Designing a minibinder against a Prevotellaceae peptidase M15A domain

The target is the Peptidase M15A C-terminal domain-containing protein from Prevotellaceae.

Target sequence: MNRTINTIEKDFFLTPHFSLKEMTSSATATQLHITNCPNATQIARLKALCEHVLEPLRNRFGAIRITSGFRSERLNSALCANSLSQHTFGEAADIYVPNRERGLEMFHFICQHCTFDQLLLERKRKTPSFWLHVSYKSDRRYNRNMAVDLTDHYRDFK

Starting binder sequence: LFSFLGDPDDQLAMIAMLFQNFTPEEGLKIIAEIRKSSLKEAKSGEERKKVEKFYKVAKKLFESFL

In silico complex, binder last:
């Protein structure tokens, strides 16, 4: 008899507007039956990311859509990520951006008002949409504040 | 020739991956190695031009954080 691990993930708010479920949700994990559950250290890092970057962003722009937050190592591998990812440490989130103008507003807001490790504005392949990748290091006294608008360079390669 | 050099979106994705996984100093070394290897494998002037353009853009971006 195979014992089913009945782990009921209790949802709770990490910060006023961001819950554990929201920061760990993945359609890929659901479709592939991959458990995507952070440990206590990873949860503390997610909370810090939400407090220092996502809440300020949300307060300025209204509700924001997190397309990828925490990724277990198994989930990260299933997404064909071939390298260590700040998502696996609970340090990063990808944020949906509907167009470049909105993306630039969000990008510049984070640059002006937040401390962060990395911030990348990226174009989603073969669509009119974009995303922001942002990371924040909770256990380090210094984040690198490295910001790159990669969408500014698309034409450089044509 | 590396397949990512054929598509602007793939070139930008490679640069993003390098930023996420390496320091700017490490990124500079890696793109120099990519350039060297890609030029050895390039079979046309157009391919060499794509290699040099990728290197030029990526180098400028990484250097801005030194």
């Amino acid at each position: 008899m195979n014992r089913t691990i009945n782990t009921i993930e209790k949802d709770f708010f990490l910060t006023p507007h961001f819950s554990l479920k929201e920061m760990t949700s993945s359609a890929t994990a659901t479709q592939l039956h991959i458990t995507n559950c952070p440990n206590a250290t990873q949860i503390a890092r997610l909370k810090a990311l939400c407090e220092h970057v996502l809440e300020p962003l949300r307060n300025r722009f209204g509700a924001i859509r997190i397309t990828s937050g925490f990724r277990s190592e198994r989930l990260n591998s299933a997404l064909c990520a071939n390298s260590l990812s700040q998502h696996t440490f609970g340090e990063a989130a990808d944020i949906y951006v509907p167009n470049r103008e909105r993306g630039l507003e969000m990008f510049h807001f984070i640059c002006q008002h937040c401390t962060f490790d990395q911030l990348l504005l990226e174009r989603k392949r073969k669509t009119p949409s974009f995303w922001l990748h942002v990371s924040y290091k909770s256990d380090r006294r210094y984040n690198r504040n490295m910001a790159v608008d990669l969408t500014d360079h698309y034409r450089d390669f044509k | 020739l590396f397949s990512f050099l054929g598509d602007p979106d793939d070139q930008l994705a490679m640069i993003a991956m390098l930023f996420q996984n390496f320091t700017p100093e490490e990124g500079l070394k890696i793109i120099a190695e990519i350039r060297k290897s890609s030029l050895k494998e390039a079979k046309s002037g157009e391919e060499r031009k794509k290699v040099e353009k990728f290197y030029k853009v990526a180098k400028k971006l990484f250097e801005s954080f030194l």

Every structure and binding outcome here comes from prediction, and none has been measured.

Q: True or false: with Asp7Asn and Gln20Arg, the binder is predicted to bind less tightly than the reference, our best design so far.

A: False; predicted binding is roughly equal, so the starting design remains the reference. Binder loop residue 7 loses its salt bridge to target Arg125. In the binder's first helix, Arg20 gains one to target Glu122, keeping Gln20's contact with His133 but dropping Leu120. Gain and loss may cancel.

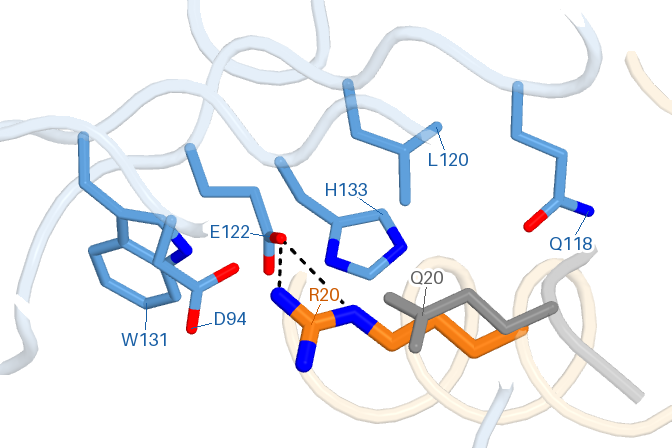
Gln20Arg, with the old side chain gray, the new one orange, and target residues including Leu120, Glu122 and His133 blue. Dashes in these pictures mark polar contacts in a single prediction; the text follows the consensus of the predictions, so the two can differ.

Q: Leu12Gln with Phe54Leu: good idea or bad idea for predicted binding?

A: Bad idea; predicted binding drops. Leu12, in the first helix, nestles among target Leu150, His153, Tyr154 and Phe157. Polar Gln12 keeps Leu150 but leaves the rings for Glu122 and Arg123, hydrogen bonding to the latter's backbone. Third-helix residue 54 still touches target Phe157, though binder Lys53 no longer does. Lost hydrophobic contact is a plausible cause, but neither substitution is isolated.

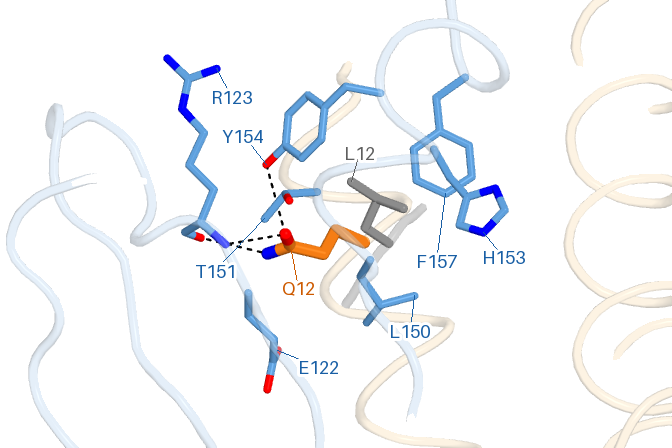
Leu12Gln with target Glu122, Arg123, Leu150, His153, Tyr154 and Phe157.

Q: I'm curious: does Phe19Val leave the target more firmly bound in the model?

A: No, about as firmly in the model. This first-helix position keeps its backbone hydrogen bond to target Gln118, while the smaller side chain trades Met146 and Val148 for Leu120. Binder Pro24 also loses target Met146, and Leu61 loses His153. An aromatic ring seems dispensable here, but Phe19 stays.

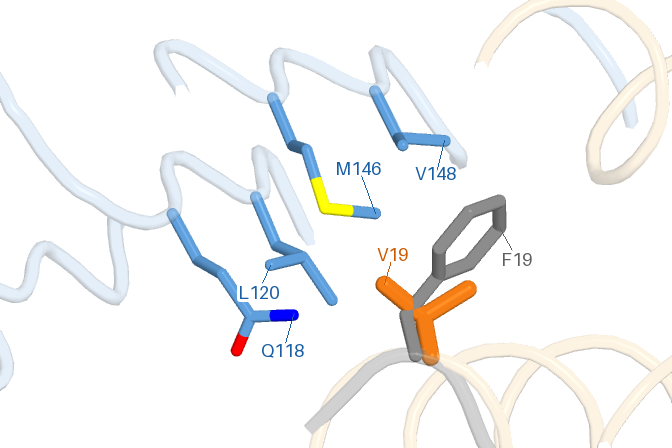
Phe19Val with target Gln118, Leu120, Met146 and Val148.

Q: Is the Gln11Trp variant a stronger binder by prediction?

A: No, it is predicted to be far weaker. Gln11, in the first helix, rests against target Phe157. With tryptophan, the binder cannot be placed reliably, so there are no new contacts to read. The large indole may simply not fit.

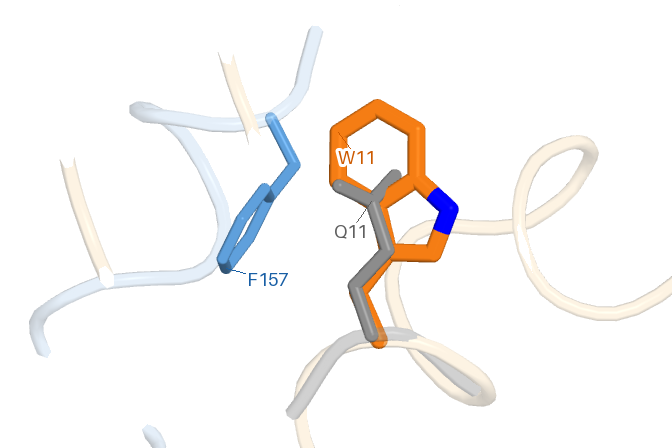
Gln11Trp beside target Phe157.

Q: True or false: the Leu12Ile variant is expected to bind less tightly than the reference.

A: True, it is expected to bind less tightly. Ile12 touches the same target residues, Leu150, His153, Tyr154 and Phe157, and binder Lys53 even gains a hydrogen bond to the target's Asp156 backbone. The contacts don't explain the drop. Perhaps branching so near the backbone suits this helical site less well.

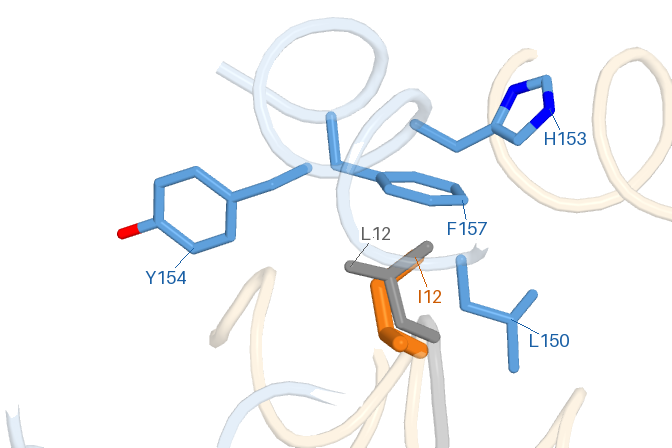
Leu12Ile with target Leu150, His153, Tyr154 and Phe157.

Q: How about Leu12Met: good or bad for modelled binding?

A: Bad; modelled binding falls. Met12 keeps target Leu150, Tyr154 and Phe157 but loses His153, and binder Phe54 comes away from Phe157. New contacts from binder Ala16, Phe19 and Lys53 to target Glu122, Leu120 and the Lys158 backbone, respectively, do not compensate. Leucine's shape seems to matter along with its hydrophobicity.

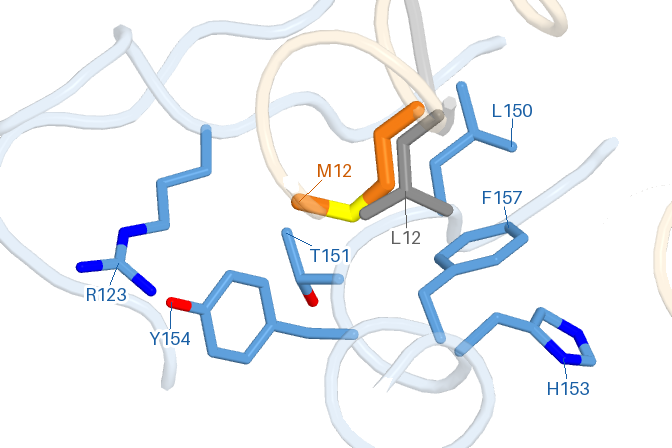
Leu12Met among target Leu150, His153, Tyr154 and Phe157.

Q: I'd welcome your view: is the target predicted to be held more firmly after Ala16Asn?

A: No, the predicted hold is much less firm. Ala16, in the first helix, only grazes target Leu120, Glu122 and Leu150, and the asparagine variant gives no trustworthy complex. Light contact need not mean spare room: a larger, polar group may crowd those leucines.

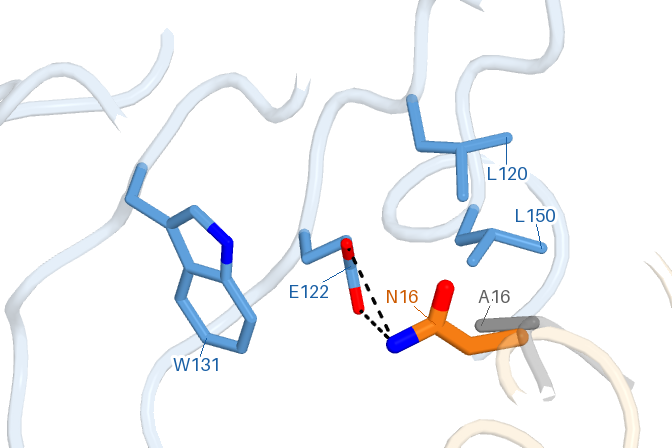
Ala16Asn near target Leu120, Glu122, Trp131 and Leu150.

Q: Do Asp10Glu and Lys53Asn make a stronger predicted binder?

A: No, the predicted binder is weaker. In the first helix, Glu10 preserves the salt bridge to target Arg125 and also lies against it. In the third, Asn53 gives up lysine's packing with target Asp156 and Phe157 for a hydrogen bond to the Asp156 backbone, while binder Val57 loses His153. Thinner packing along this target helix may be the cost, though the substitutions cannot be judged separately.

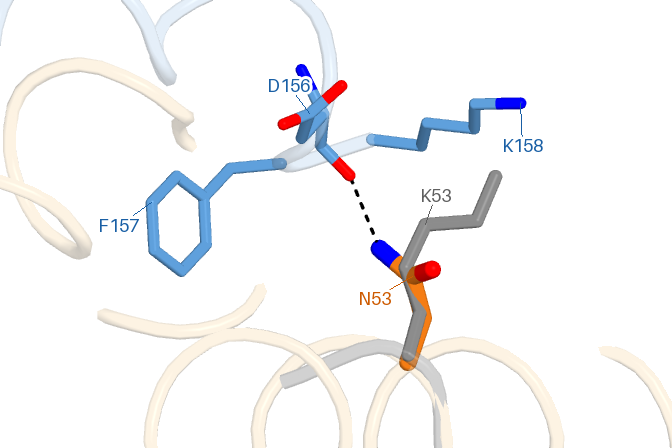
Lys53Asn with target Asp156, Phe157 and Lys158.

Q: True or false: Leu12Lys loosens computed binding relative to the reference.

A: True, and computed binding is far looser, with no dependable arrangement of the two proteins. Lysine would bring a charge into leucine's largely hydrophobic seat among target Leu150, His153, Tyr154 and Phe157. Burying that charge is probably costly.

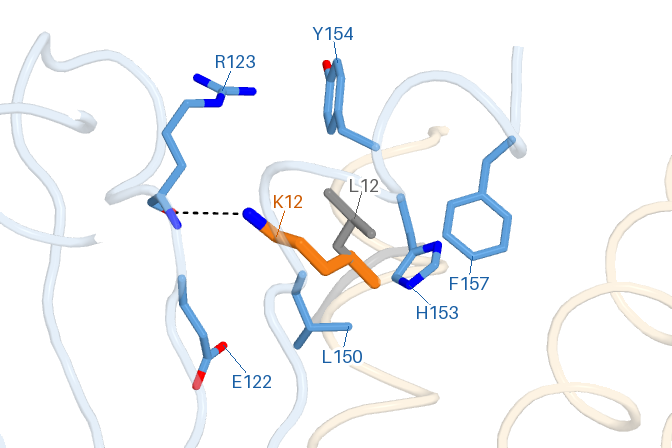
Leu12Lys with target Leu150, His153, Tyr154 and Phe157.

Q: Ala16Met plus Phe65Trp: a good or a bad idea for predicted affinity?

A: A bad one; predicted affinity falls sharply, and the binder's placement becomes uncertain. Ala16 sits near target Leu120, Glu122 and Leu150, and third-helix Phe65 covers Met146 and Val148. Both substitutions add bulk, so either could cause crowding. Together with Ala16Asn, this hints that position 16 should stay small.

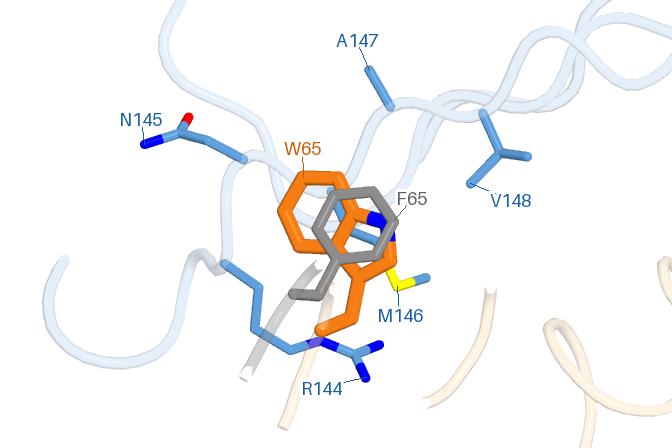
Phe65Trp beside target Met146, Ala147 and Val148.

Q: I wonder, does Pro8Phe give a firmer predicted grip on the target?

A: No, the predicted grip is far weaker, and no reliable complex emerges. Pro8 opens the binder's first helix and leans on target Tyr154 and Phe157. Proline is compact and suits the start of a helix, so phenylalanine may disturb both the fit and the local backbone.

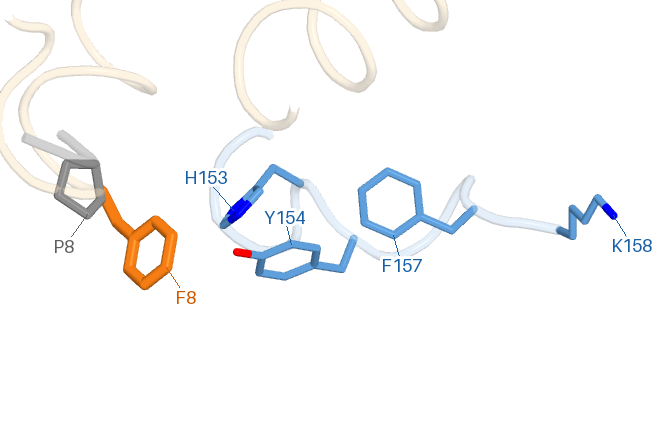
Pro8Phe with target His153, Tyr154, Phe157 and Lys158.

Q: Is the variant with Asp7Glu and Leu61Lys expected to be a stronger binder?

A: No, it is expected to be much weaker, and its contacts are too uncertain to interpret. In the reference, loop residue Asp7 pairs with target Arg125, and third-helix Leu61 meets His153. Glutamate keeps the negative charge, whereas lysine puts a charge on a hydrophobic position. That makes Leu61Lys the likelier culprit, though only by inference.

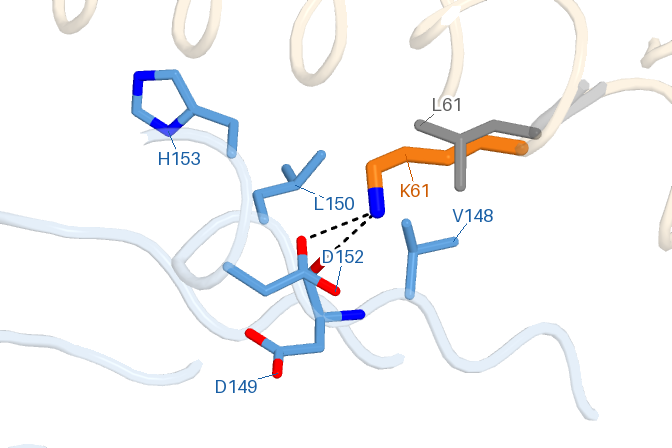
Leu61Lys near target Val148, Asp149, Leu150, Asp152 and His153.

Q: True or false: Gln11Ile with Asn21Gln is predicted to bind less tightly than the reference.

A: False; it is predicted to bind more tightly and becomes the reference, with both first-helix substitutions carried forward. Ile11 still touches target Phe157, which binder Phe54 now leaves. Asn21 brushes target Leu84 and Ser85, and Gln21 only Leu84. The contacts show no obvious gain. Isoleucine may offer the ring a nonpolar partner without tryptophan's bulk, but neither substitution can take the credit alone.

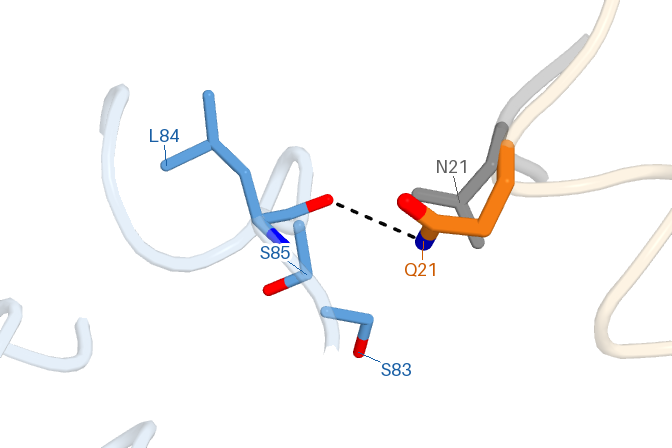
Asn21Gln beside target Ser83, Leu84 and Ser85.

Q: Gln20Lys: good idea or bad idea, as the model sees binding?

A: Good idea; modelled affinity rises, and this step sets the new reference. Lys20 retains glutamine's contacts with target Leu120 and His133 and adds a salt bridge to Glu122. Its flexible chain apparently supplies packing while its tip reaches the acid. Arginine made that bridge earlier, but without Leu120 and alongside a loss at binder position 7.

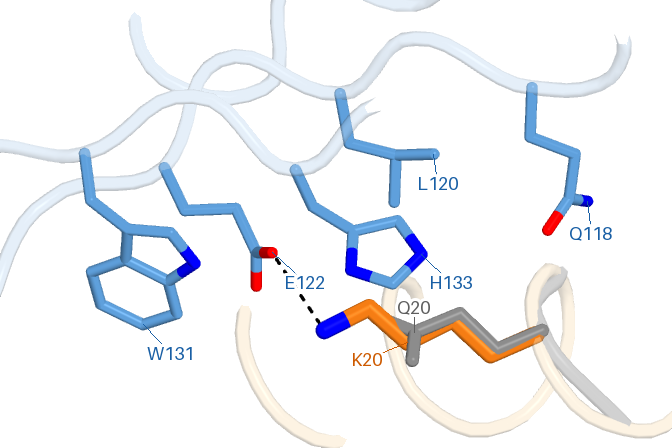
Gln20Lys with target Leu120, Glu122 and His133.

Q: I'm curious whether Lys20His leaves the target more firmly bound in the prediction.

A: No, predicted binding is far less firm. His20 still meets target Leu120 and His133, but the bridge to Glu122 is gone, as fits a shorter, mostly uncharged side chain. Glutamine also lacks that bridge, so the rigid ring may carry a further cost.

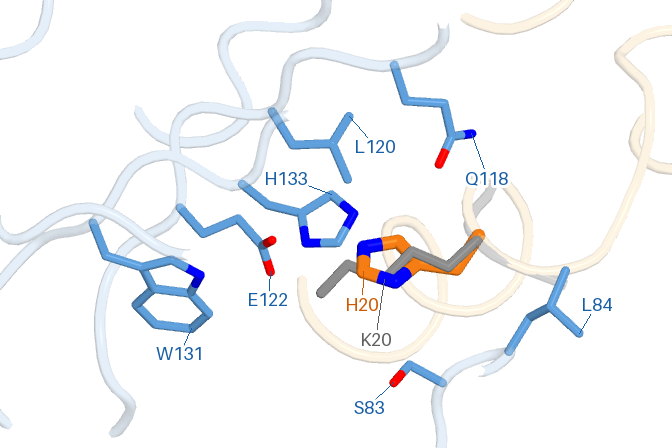
Lys20His with target Leu120, Glu122 and His133.

Q: Does adding Ser44Thr and Lys53Arg yield a stronger computed binder?

A: No, it is computed to bind about as well, and neither substitution is kept. Binder loop residue 44 has no lasting target contact either way. Arg53 preserves lysine's packing with target Asp156 and Phe157 and adds a hydrogen bond to the Asp156 backbone, with no evident benefit.

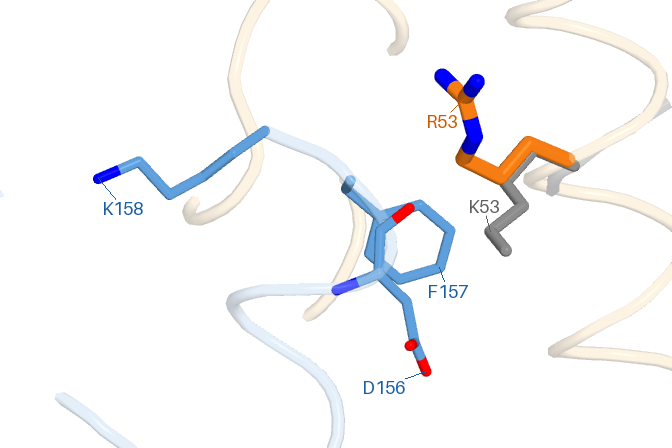
Lys53Arg with target Asp156, Phe157 and Lys158.

The best design overall carries Gln11Ile, Gln20Lys and Asn21Gln. It is predicted to bind far better than the starting design, with a confidently modelled interface in which binder Gln21 now hydrogen bonds to target Asn82.

Final binder sequence: LFSFLGDPDDILAMIAMLFKQFTPEEGLKIIAEIRKSSLKEAKSGEERKKVEKFYKVAKKLFESFL

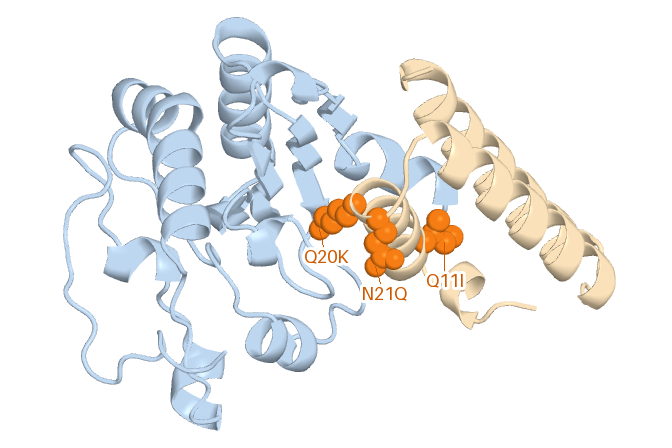
The whole final complex, with the target pale blue, the binder pale orange and the side chains that differ from the start as orange spheres.

What does this target want? The predictions favor a largely hydrophobic face against its helical stretch from Leu150 to Phe157. Binder Leu12 is central, outdoing every replacement tried, and is surrounded by Pro8, Ile11, Ile15, Val57, Leu61 and the long chain of Lys53. Binder Phe19, Pro24 and Phe65 cover the target strand bearing Met146 and Val148, although valine is tolerated at 19.

Around that face, the favored design matches charges: binder Asp9 with target Arg123, Asp10 with Arg125 and, best supported, Lys20 with Glu122, where the lysine also lies against Leu120 and His133. The predictions argue against large aromatics at binder positions 8 and 11, enlarging Ala16, histidine at 20, and polar or charged groups at 12 and possibly 61.